# Side-chain substitutions in an antibody Fv against a glutaredoxin

The target was glutaredoxin from Candidatus Nanohaloarchaea.

Target sequence (residues cited without a prefix): MTEAEILTTPTCPHCTKLKEWMDQNGYDYTEVDPEEDTERAVELMRKSGERGVPQTFVGDEFVLGFRPDMVQELMEQSATADVKHR

Starting Fv (heavy chain H: and light chain L:, each numbered sequentially): VH: QVQLVESGGGLVQPGRSLRLSCAASGFTLSEYGMHWVRQVPGKGLEWVSGILRSDRQTVYADFVKGRFTIARDNAKNSLFLQMNSLRAEDTALYYCAKLGIIDPDDDYHRPVWGQGTTVTVSS VL: AIQMTQSPSSLSASVGDRVTITCRTSQTVLRLLNWYQQKPGKAPKLLIYDASNLQSGVPSRFSGSGYGTDFTLTISSLQPEDFATYFCQQEYNEYRAFGQGTKVEIK

Predicted starting complex, target first:
Amino acid sequence: MTEAEILTTPTCPHCTKLKEWMDQNGYDYTEVDPEEDTERAVELMRKSGERGVPQTFVGDEFVLGFRPDMVQELMEQSATADVKHR
Amino acid sequence: QVQLVESGGGLVQPGRSLRLSCAASGFTLSEYGMHWVRQVPGKGLEWVSGILRSDRQTVYADFVKGRFTIARDNAKNSLFLQMNSLRAEDTALYYCAKLGIIDPDDDYHRPVWGQGTTVTVSS
Amino acid sequence: AIQMTQSPSSLSASVGDRVTITCRTSQTVLRLLNWYQQKPGKAPKLLIYDASNLQSGVPSRFSGSGYGTDFTLTISSLQPEDFATYFCQQEYNEYRAFGQGTKVEIK
Repeated sequence: MTEAEILTTPTCPHCTKLKEWMDQNGYDYTEVDPEEDTERAVELMRKSGERGVPQTFVGDEFVLGFRPDMVQELMEQSATADVKHR
Repeated sequence: QVQLVESGGGLVQPGRSLRLSCAASGFTLSEYGMHWVRQVPGKGLEWVSGILRSDRQTVYADFVKGRFTIARDNAKNSLFLQMNSLRAEDTALYYCAKLGIIDPDDDYHRPVWGQGTTVTVSS
Repeated sequence: AIQMTQSPSSLSASVGDRVTITCRTSQTVLRLLNWYQQKPGKAPKLLIYDASNLQSGVPSRFSGSGYGTDFTLTISSLQPEDFATYFCQQEYNEYRAFGQGTKVEIK
């Protein structure tokens, strides 16, 4: 099952919208808050070159902002790859 | 050493198109988010569009959405702005910029701005 | 889109004065708020990043503070070379909105 990492903060309205949208669509994710796990947050920001929130990471790809169409494409492409690795 | 040089500005009639170019030297443009920012002389800075690092994610200000397209050509180390359906209010000096925030381990993390290229949209 | 409002739009001050410029955002940008200085005919220059960090080569008379929606740029003792327009700019999301600017004039 494909799981994303989402760079988020508790006070971020677009982070809330993203999580609600992902929950509604059954997409699995873990949250990374820069103030709770600074080391992992920095690693993710170095991968994207961006410091804003939310950011969604799936494999080697990322999406900055609340962009459900792009996140959906990454989640579904990654899910297809995982099935083929049986 | 690190430089951005814009070109392609000019005088055009409303409803017409222009293509702006921005050549980067001293750094690899595809490793950074790149942006267009415009300014009417004597007025404020107005962010127009951005293209993010390597994933081709593009973002537009509402006032240009559907009319402008940002793109880059990594082989030419260049950024472009295709401006269609131009309006008088698009008249401005257009800057190409690397606005990315500093990576403390990277000597090239300072913002870089070009000199700008002027677009005048008038009958 | 995040609205960025600076106050004042312009001000006149004397050399040696303490100058304070504010930037308010329509929603939180955490500390991801930058300040730029622009002199006539020049490209903008970064002064402060992440609300309070002084960019290398910028005089220590410049300082920034704030978190969330309310931010301040302070010049502790205005110098003749500080005659310029100042902009806040948010980096919280994929849109890189700028404030409308504050013009600082020397009396």

Every structure and effect described here was computed, and none rests on a binding measurement.

## H:Q57→G + L:Y92→H + L:N93→D

This design was predicted to weaken binding. In the parent, the best design so far, H:Q57 packed against V63 and M70 and hydrogen-bonded to the L64 backbone. L:Y92 lay against C12 and V53, pairing its backbone with that of V53, while L:N93 only grazed the target. No reliable pose emerged, so the cost could not be assigned to one substitution.

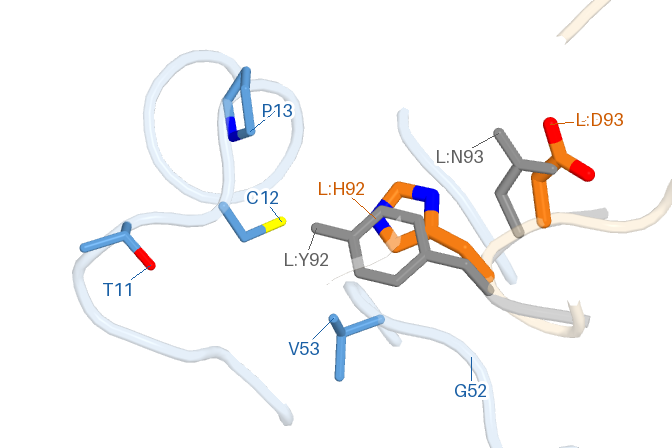
L:Y92→H + L:N93→D near C12, G52 and V53, with old side chains gray, new ones orange and target residues blue. Here and below, any dashes link polar atoms that lie close in one sampled model; some don't hold up in repeat predictions, and the text doesn't count them.

## H:R53→K + L:Y92→W

The pair ranked level with the parent. In CDR-H2, H:R53 had hydrogen-bonded to the R46 backbone and touched S48; lysine bonded to the K47 backbone and touched F62. Tryptophan in CDR-L3 kept the packing on C12 and V53, though not the backbone bond. Both substitutions preserved side-chain character, which probably explains the tolerance.

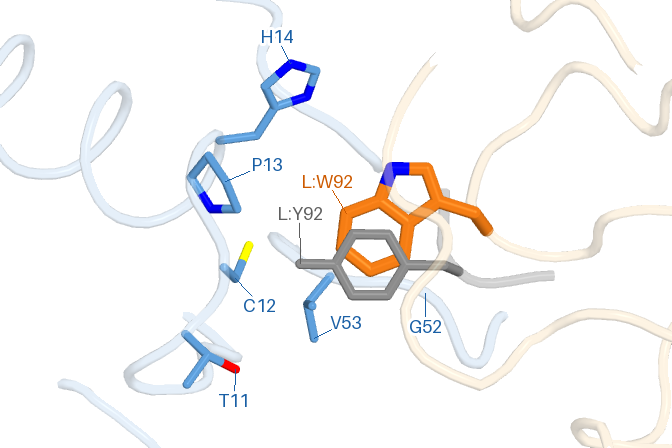
L:Y92→W near C12, P13 and V53.

## H:L52→S + H:D55→Y + L:E94→Q

These substitutions ranked lower. H:L52 had packed against E50 and the strand residues F62 and L64, L:E94 had touched L64, and H:D55 had no stable partner. Small, polar serine may have covered that hydrophobic patch poorly, but the new pose was too uncertain to tell.

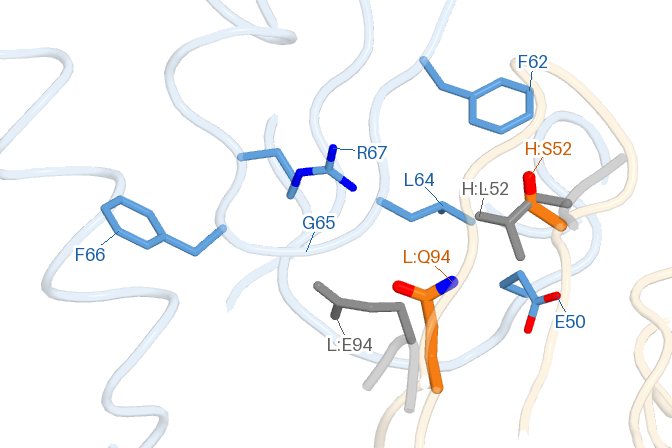
L:E94→Q + H:L52→S near E50, F62 and L64.

## H:L52→R + H:Q57→D + L:L30→Y

Predicted binding weakened sharply. Charged side chains replaced H:L52 and H:Q57, which had faced the largely nonpolar stretch from F62 to L64, and burying charge there would plausibly be costly. L:L30 had merely brushed T9 and T11. Without a dependable pose, the individual effects remained unresolved.

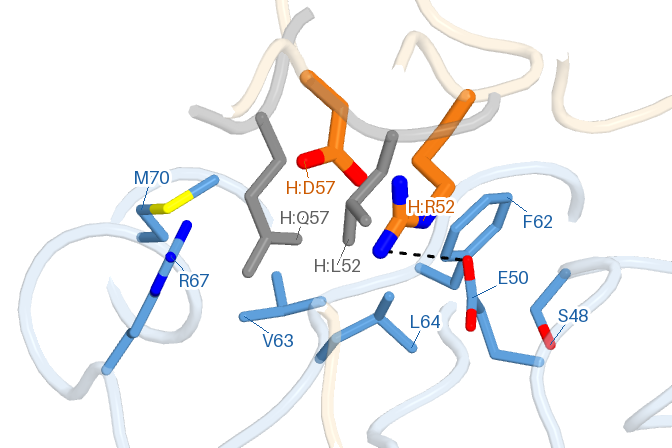
H:L52→R + H:Q57→D near F62, V63, L64 and M70.

## H:I101→Y

Tyrosine at this CDR-H3 position left the ranking essentially unchanged. It kept isoleucine's packing on R51 and also reached G49, while L:Y92 lost contact with C12. The ring evidently fitted without a net benefit.

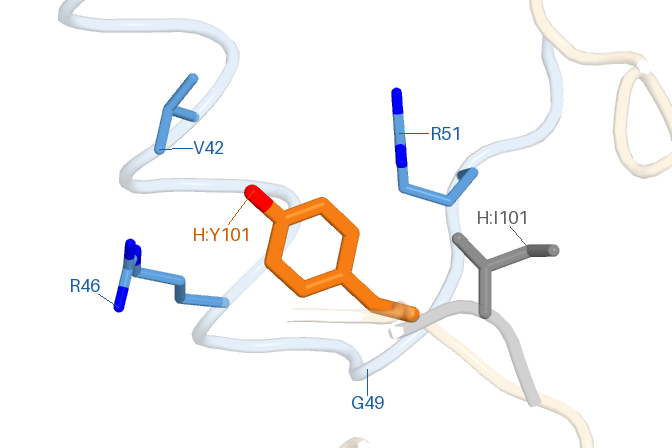
H:I101→Y near G49 and R51.

## H:D103→N + L:Q27→D + L:D50→Y

This design ranked alongside the parent. Salt bridges from H:D103 to R46 and from L:D50 and L:E91 to R51 disappeared, as did a glancing contact between L:Q27 and P13. L:Y50 packed on R51 instead, and H:Q57 gained packing on L64. Either the new contacts compensated or the bridges had contributed little.

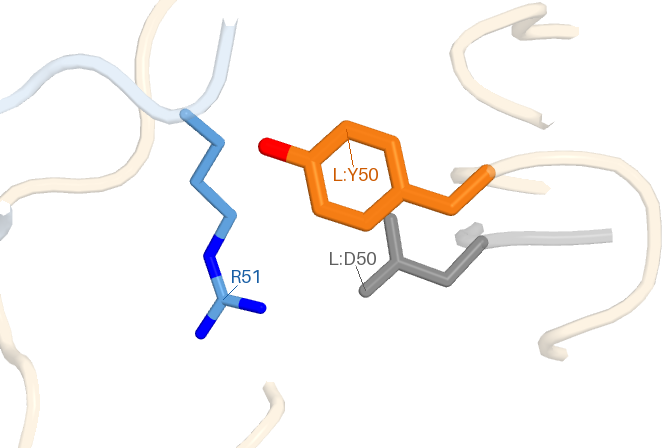
L:D50→Y beside R51.

## H:R53→Y

Tyrosine here was predicted to weaken binding and gave no trustworthy pose. Arginine had reached the R46 backbone, near the end of a helix, where exposed carbonyls tend to welcome a positive charge. A rigid, neutral ring probably could not do the same.

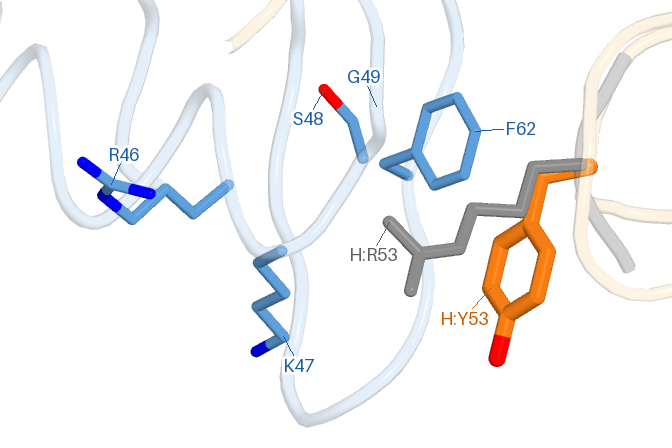
H:R53→Y near R46, K47 and S48.

## H:D55→Q

The ranking held steady. Neither aspartate nor glutamine engaged the target consistently, suggesting a peripheral position. Elsewhere, H:Q57 gained packing on L64 and L:Y92 lost it on C12.

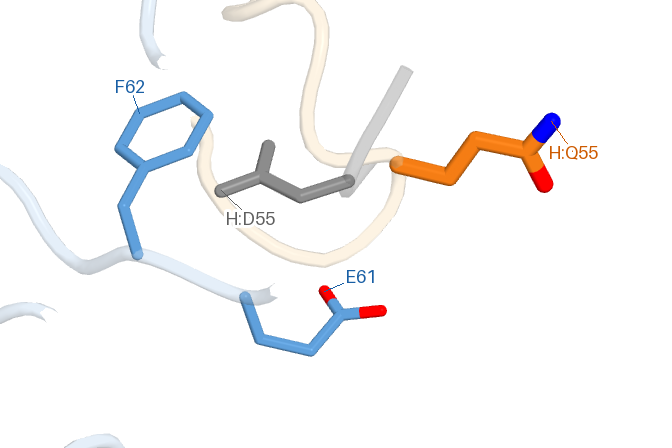
H:D55→Q near E61 and F62.

## H:D103→W

Tryptophan made little difference to predicted binding. It exchanged the R46 salt bridge for packing on the helical residues V42 and M45, while L:Y92 lost C12. The helix thus appeared to accept either a charged or a hydrophobic partner.

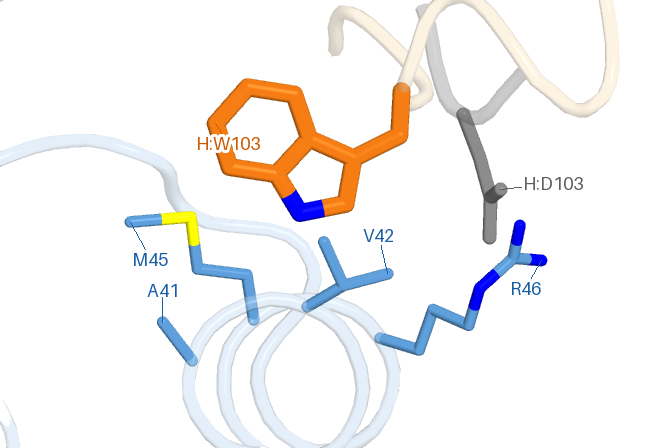
H:D103→W near V42, M45 and R46, with the old binder laid onto the new pose.

## H:L52→V + H:I101→L

This design ranked higher and became the parent. Valine retained F62 and L64 but released E50, and H:L101 replaced packing on R51 with a backbone hydrogen bond to it. In addition, H:R56 formed a salt bridge with E61, H:Q57 packed on L64, and H:I102 packed on R46. Both loops seemed to settle more closely, although neither substitution was tested alone.

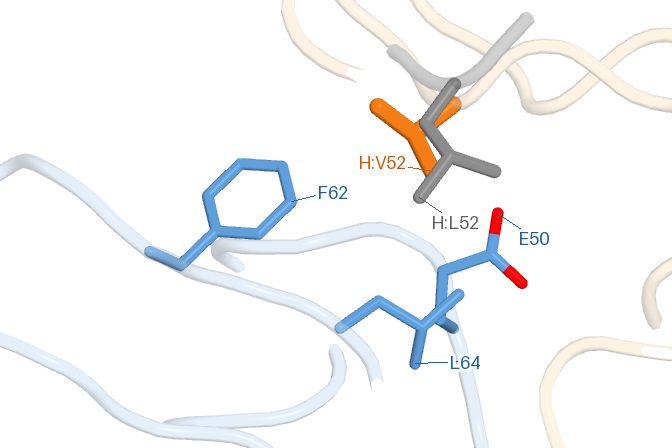
H:L52→V near E50, F62 and L64.

## H:R53→K

On the new parent, lysine ranked about the same. Arginine had bonded to the R46 and K47 backbones and packed on S48 and F62; lysine kept only S48. The H:L101 bond to R51 and the H:D103 bridge to R46 also vanished. The contacts did not explain why these losses were tolerated.

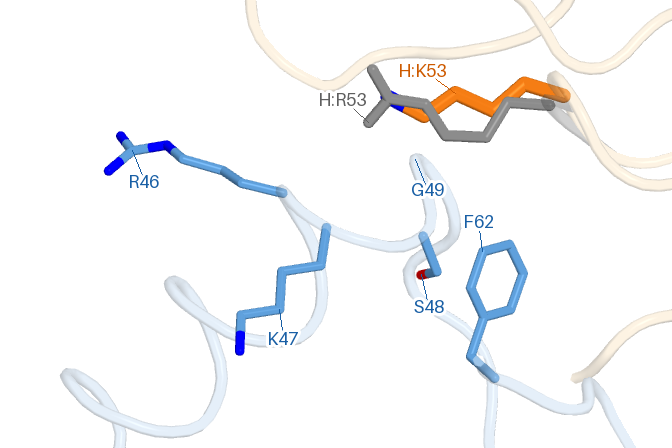
H:R53→K near R46, K47, S48 and F62.

## H:R53→S

Serine ranked lower. It hydrogen-bonded to the S48 backbone but gave up arginine's other contacts. Taken with the lysine and tyrosine results, this suggested a preference for a long, flexible, positive side chain.

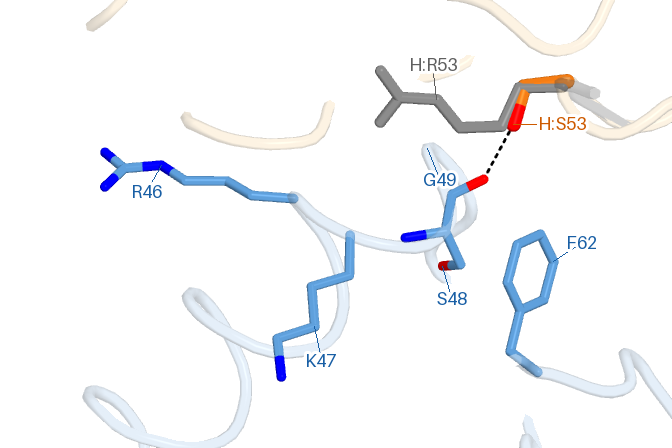
H:R53→S near R46, K47 and S48.

## L:L30→I

Isoleucine was predicted to strengthen binding greatly and was carried forward. Packing at this CDR-L1 position moved from T9 to E35, while H:R56 gained contact with F62 and H:L101 with R51. The β-branched side chain may have reseated the loop, but these modest shifts did not fully explain so large an effect.

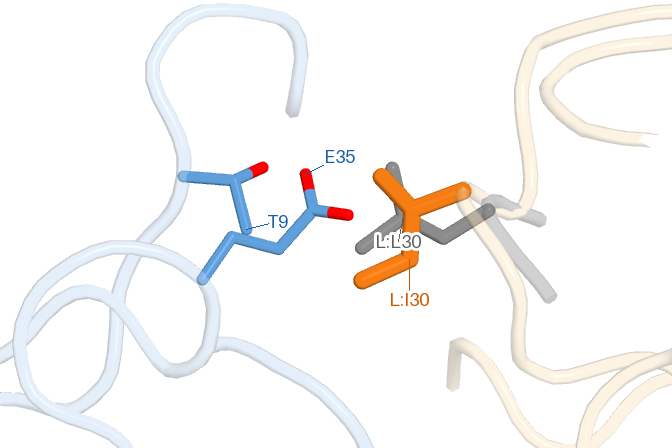
L:L30→I near T9 and E35.

## L:E94→P

Proline ranked far lower. Glutamate had packed on L64, which proline scarcely reached. L:L32 gained packing on R51, but H:R56 lost F62, H:I102 lost R51 and L:I30 lost E35. Such scattered changes suggested that proline's constrained backbone altered CDR-L3 and shifted the whole Fv.

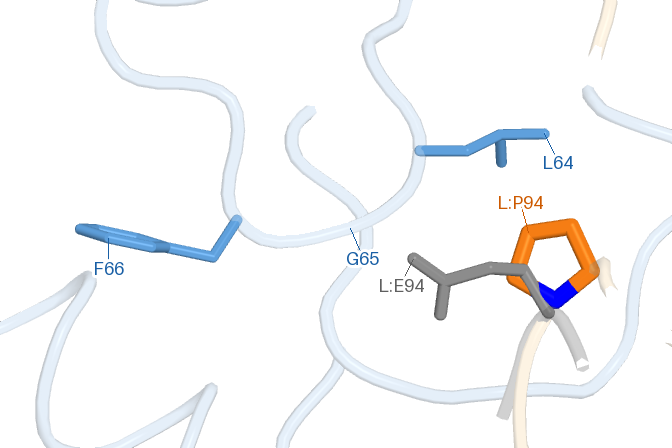
L:E94→P near L64, G65 and F66.

## H:I102→L + H:H109→E + L:E91→S

Together these were predicted to strengthen binding, and the design became the parent. H:L102 kept M45, R46 and R51 while trading G49 for V42. H:E109 formed a salt bridge with R46, where histidine had made no lasting contact, and H:L101 spread onto R46, G49 and E50.

L:S91 gave up glutamate's packing and salt bridge with R51; the H:R56 contact with F62 and the L:R96 bridge to E50 also went. The better fit of CDR-H3 around the helix probably outweighed these losses, though no substitution was isolated.

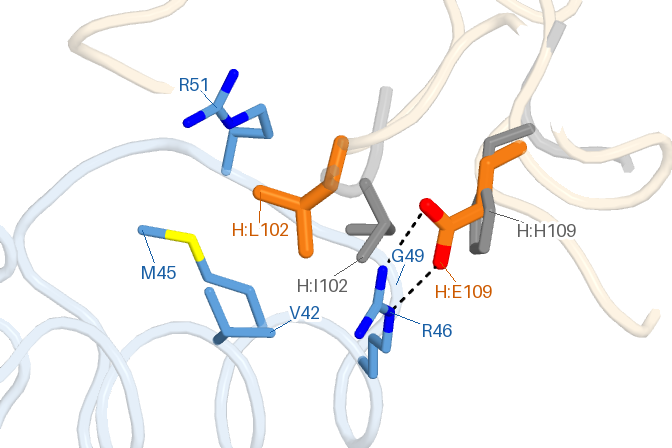
H:I102→L + H:H109→E near V42, M45, R46 and R51.

## L:L32→E + L:R96→K

The ranking barely moved. Both positions had been largely disengaged, but L:E32 now formed a salt bridge with R51 and L:K96 bonded to its backbone. L:S91 gained packing on R51 as H:L102 lost it, so the arginine may simply have changed partners.

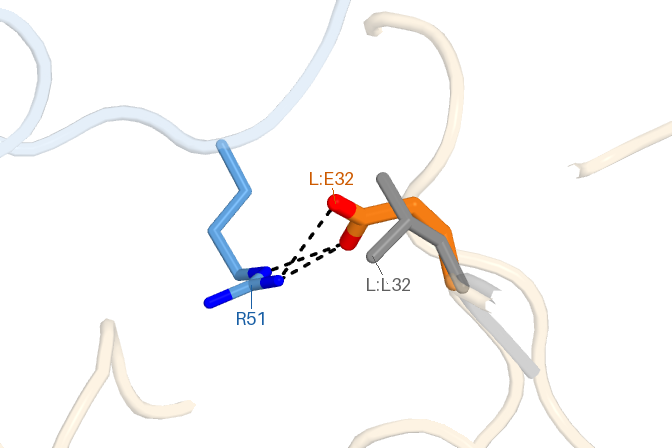
L:L32→E beside R51.

## H:R53→K + H:L99→F + L:L32→E

Predicted binding stayed about the same. Lysine kept arginine's contacts except the bond to R46, and neither residue at H:99 held the target. L:E32 again bridged to R51 while H:L102 lost it, consistent with an even exchange.

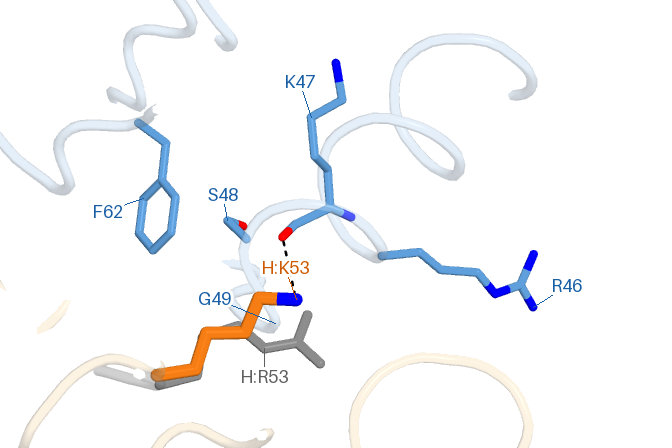
H:R53→K near R46, K47, S48 and F62.

## H:R56→I + H:L102→Y + L:Y92→L

This design ranked far lower. H:I56 lost the E61 salt bridge and only skimmed M70, while H:Y102 lost R46. L:L92 kept the backbone bond to V53 but shed tyrosine's hydrogen bond to T9 and packing on T9, C12 and V53. H:V52 and H:L101 also lost contacts, and new packing by H:P104 and L:I30 evidently did not compensate. No single cause could be separated.

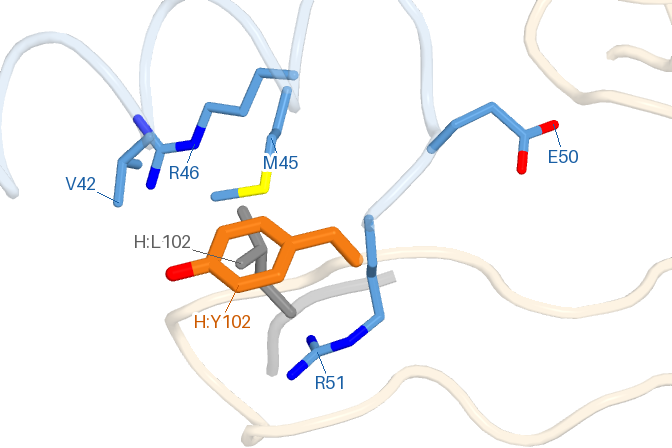
H:L102→Y near V42, M45, R46 and R51.

## The final design and the target's preferences

The best design carried H:L52→V + H:I101→L + H:I102→L + H:H109→E + L:L30→I + L:E91→S. It ranked far higher than the start, with a confidently predicted interface.

Final sequence: VH: QVQLVESGGGLVQPGRSLRLSCAASGFTLSEYGMHWVRQVPGKGLEWVSGIVRSDRQTVYADFVKGRFTIARDNAKNSLFLQMNSLRAEDTALYYCAKLGLLDPDDDYERPVWGQGTTVTVSS VL: AIQMTQSPSSLSASVGDRVTITCRTSQTVIRLLNWYQQKPGKAPKLLIYDASNLQSGVPSRFSGSGYGTDFTLTISSLQPEDFATYFCQQSYNEYRAFGQGTKVEIK

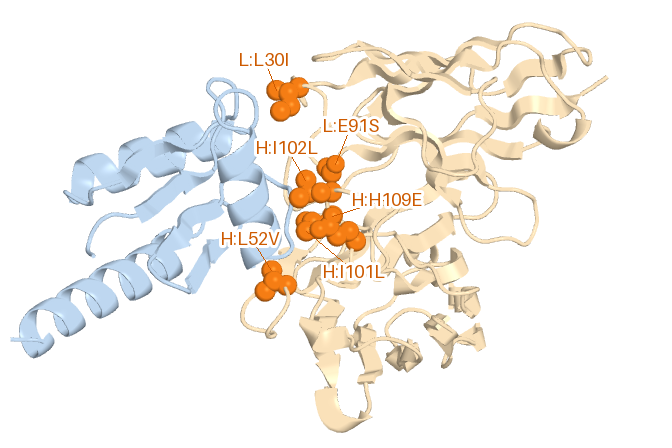
The final complex, with the target pale blue, the binder pale orange and side chains differing from the start as orange spheres.

The predictions favored aliphatic side chains at H:52 against F62 and L64, and at H:101 and H:102 against the surface from V42 to R51. They favored arginine or lysine at H:53, and an aromatic residue at L:92 over C12 and V53. Isoleucine at L:30 gave the clearest single gain, beside E35, which L:R31 and framework L:Y67 also engaged.

Complementary charges surrounded this packing: H:R56 with E61, H:E109 with R46, and L:D50 with R51. H:Q57 and L:E94 flanked L64. Adding another acid near R51 brought no predicted advantage.

The predictions argued against serine or tyrosine at H:53 and proline at L:94. More tentatively, because these substitutions came only in combinations, they disfavored polar or charged residues at H:52, glycine or aspartate at H:57, and histidine or leucine at L:92.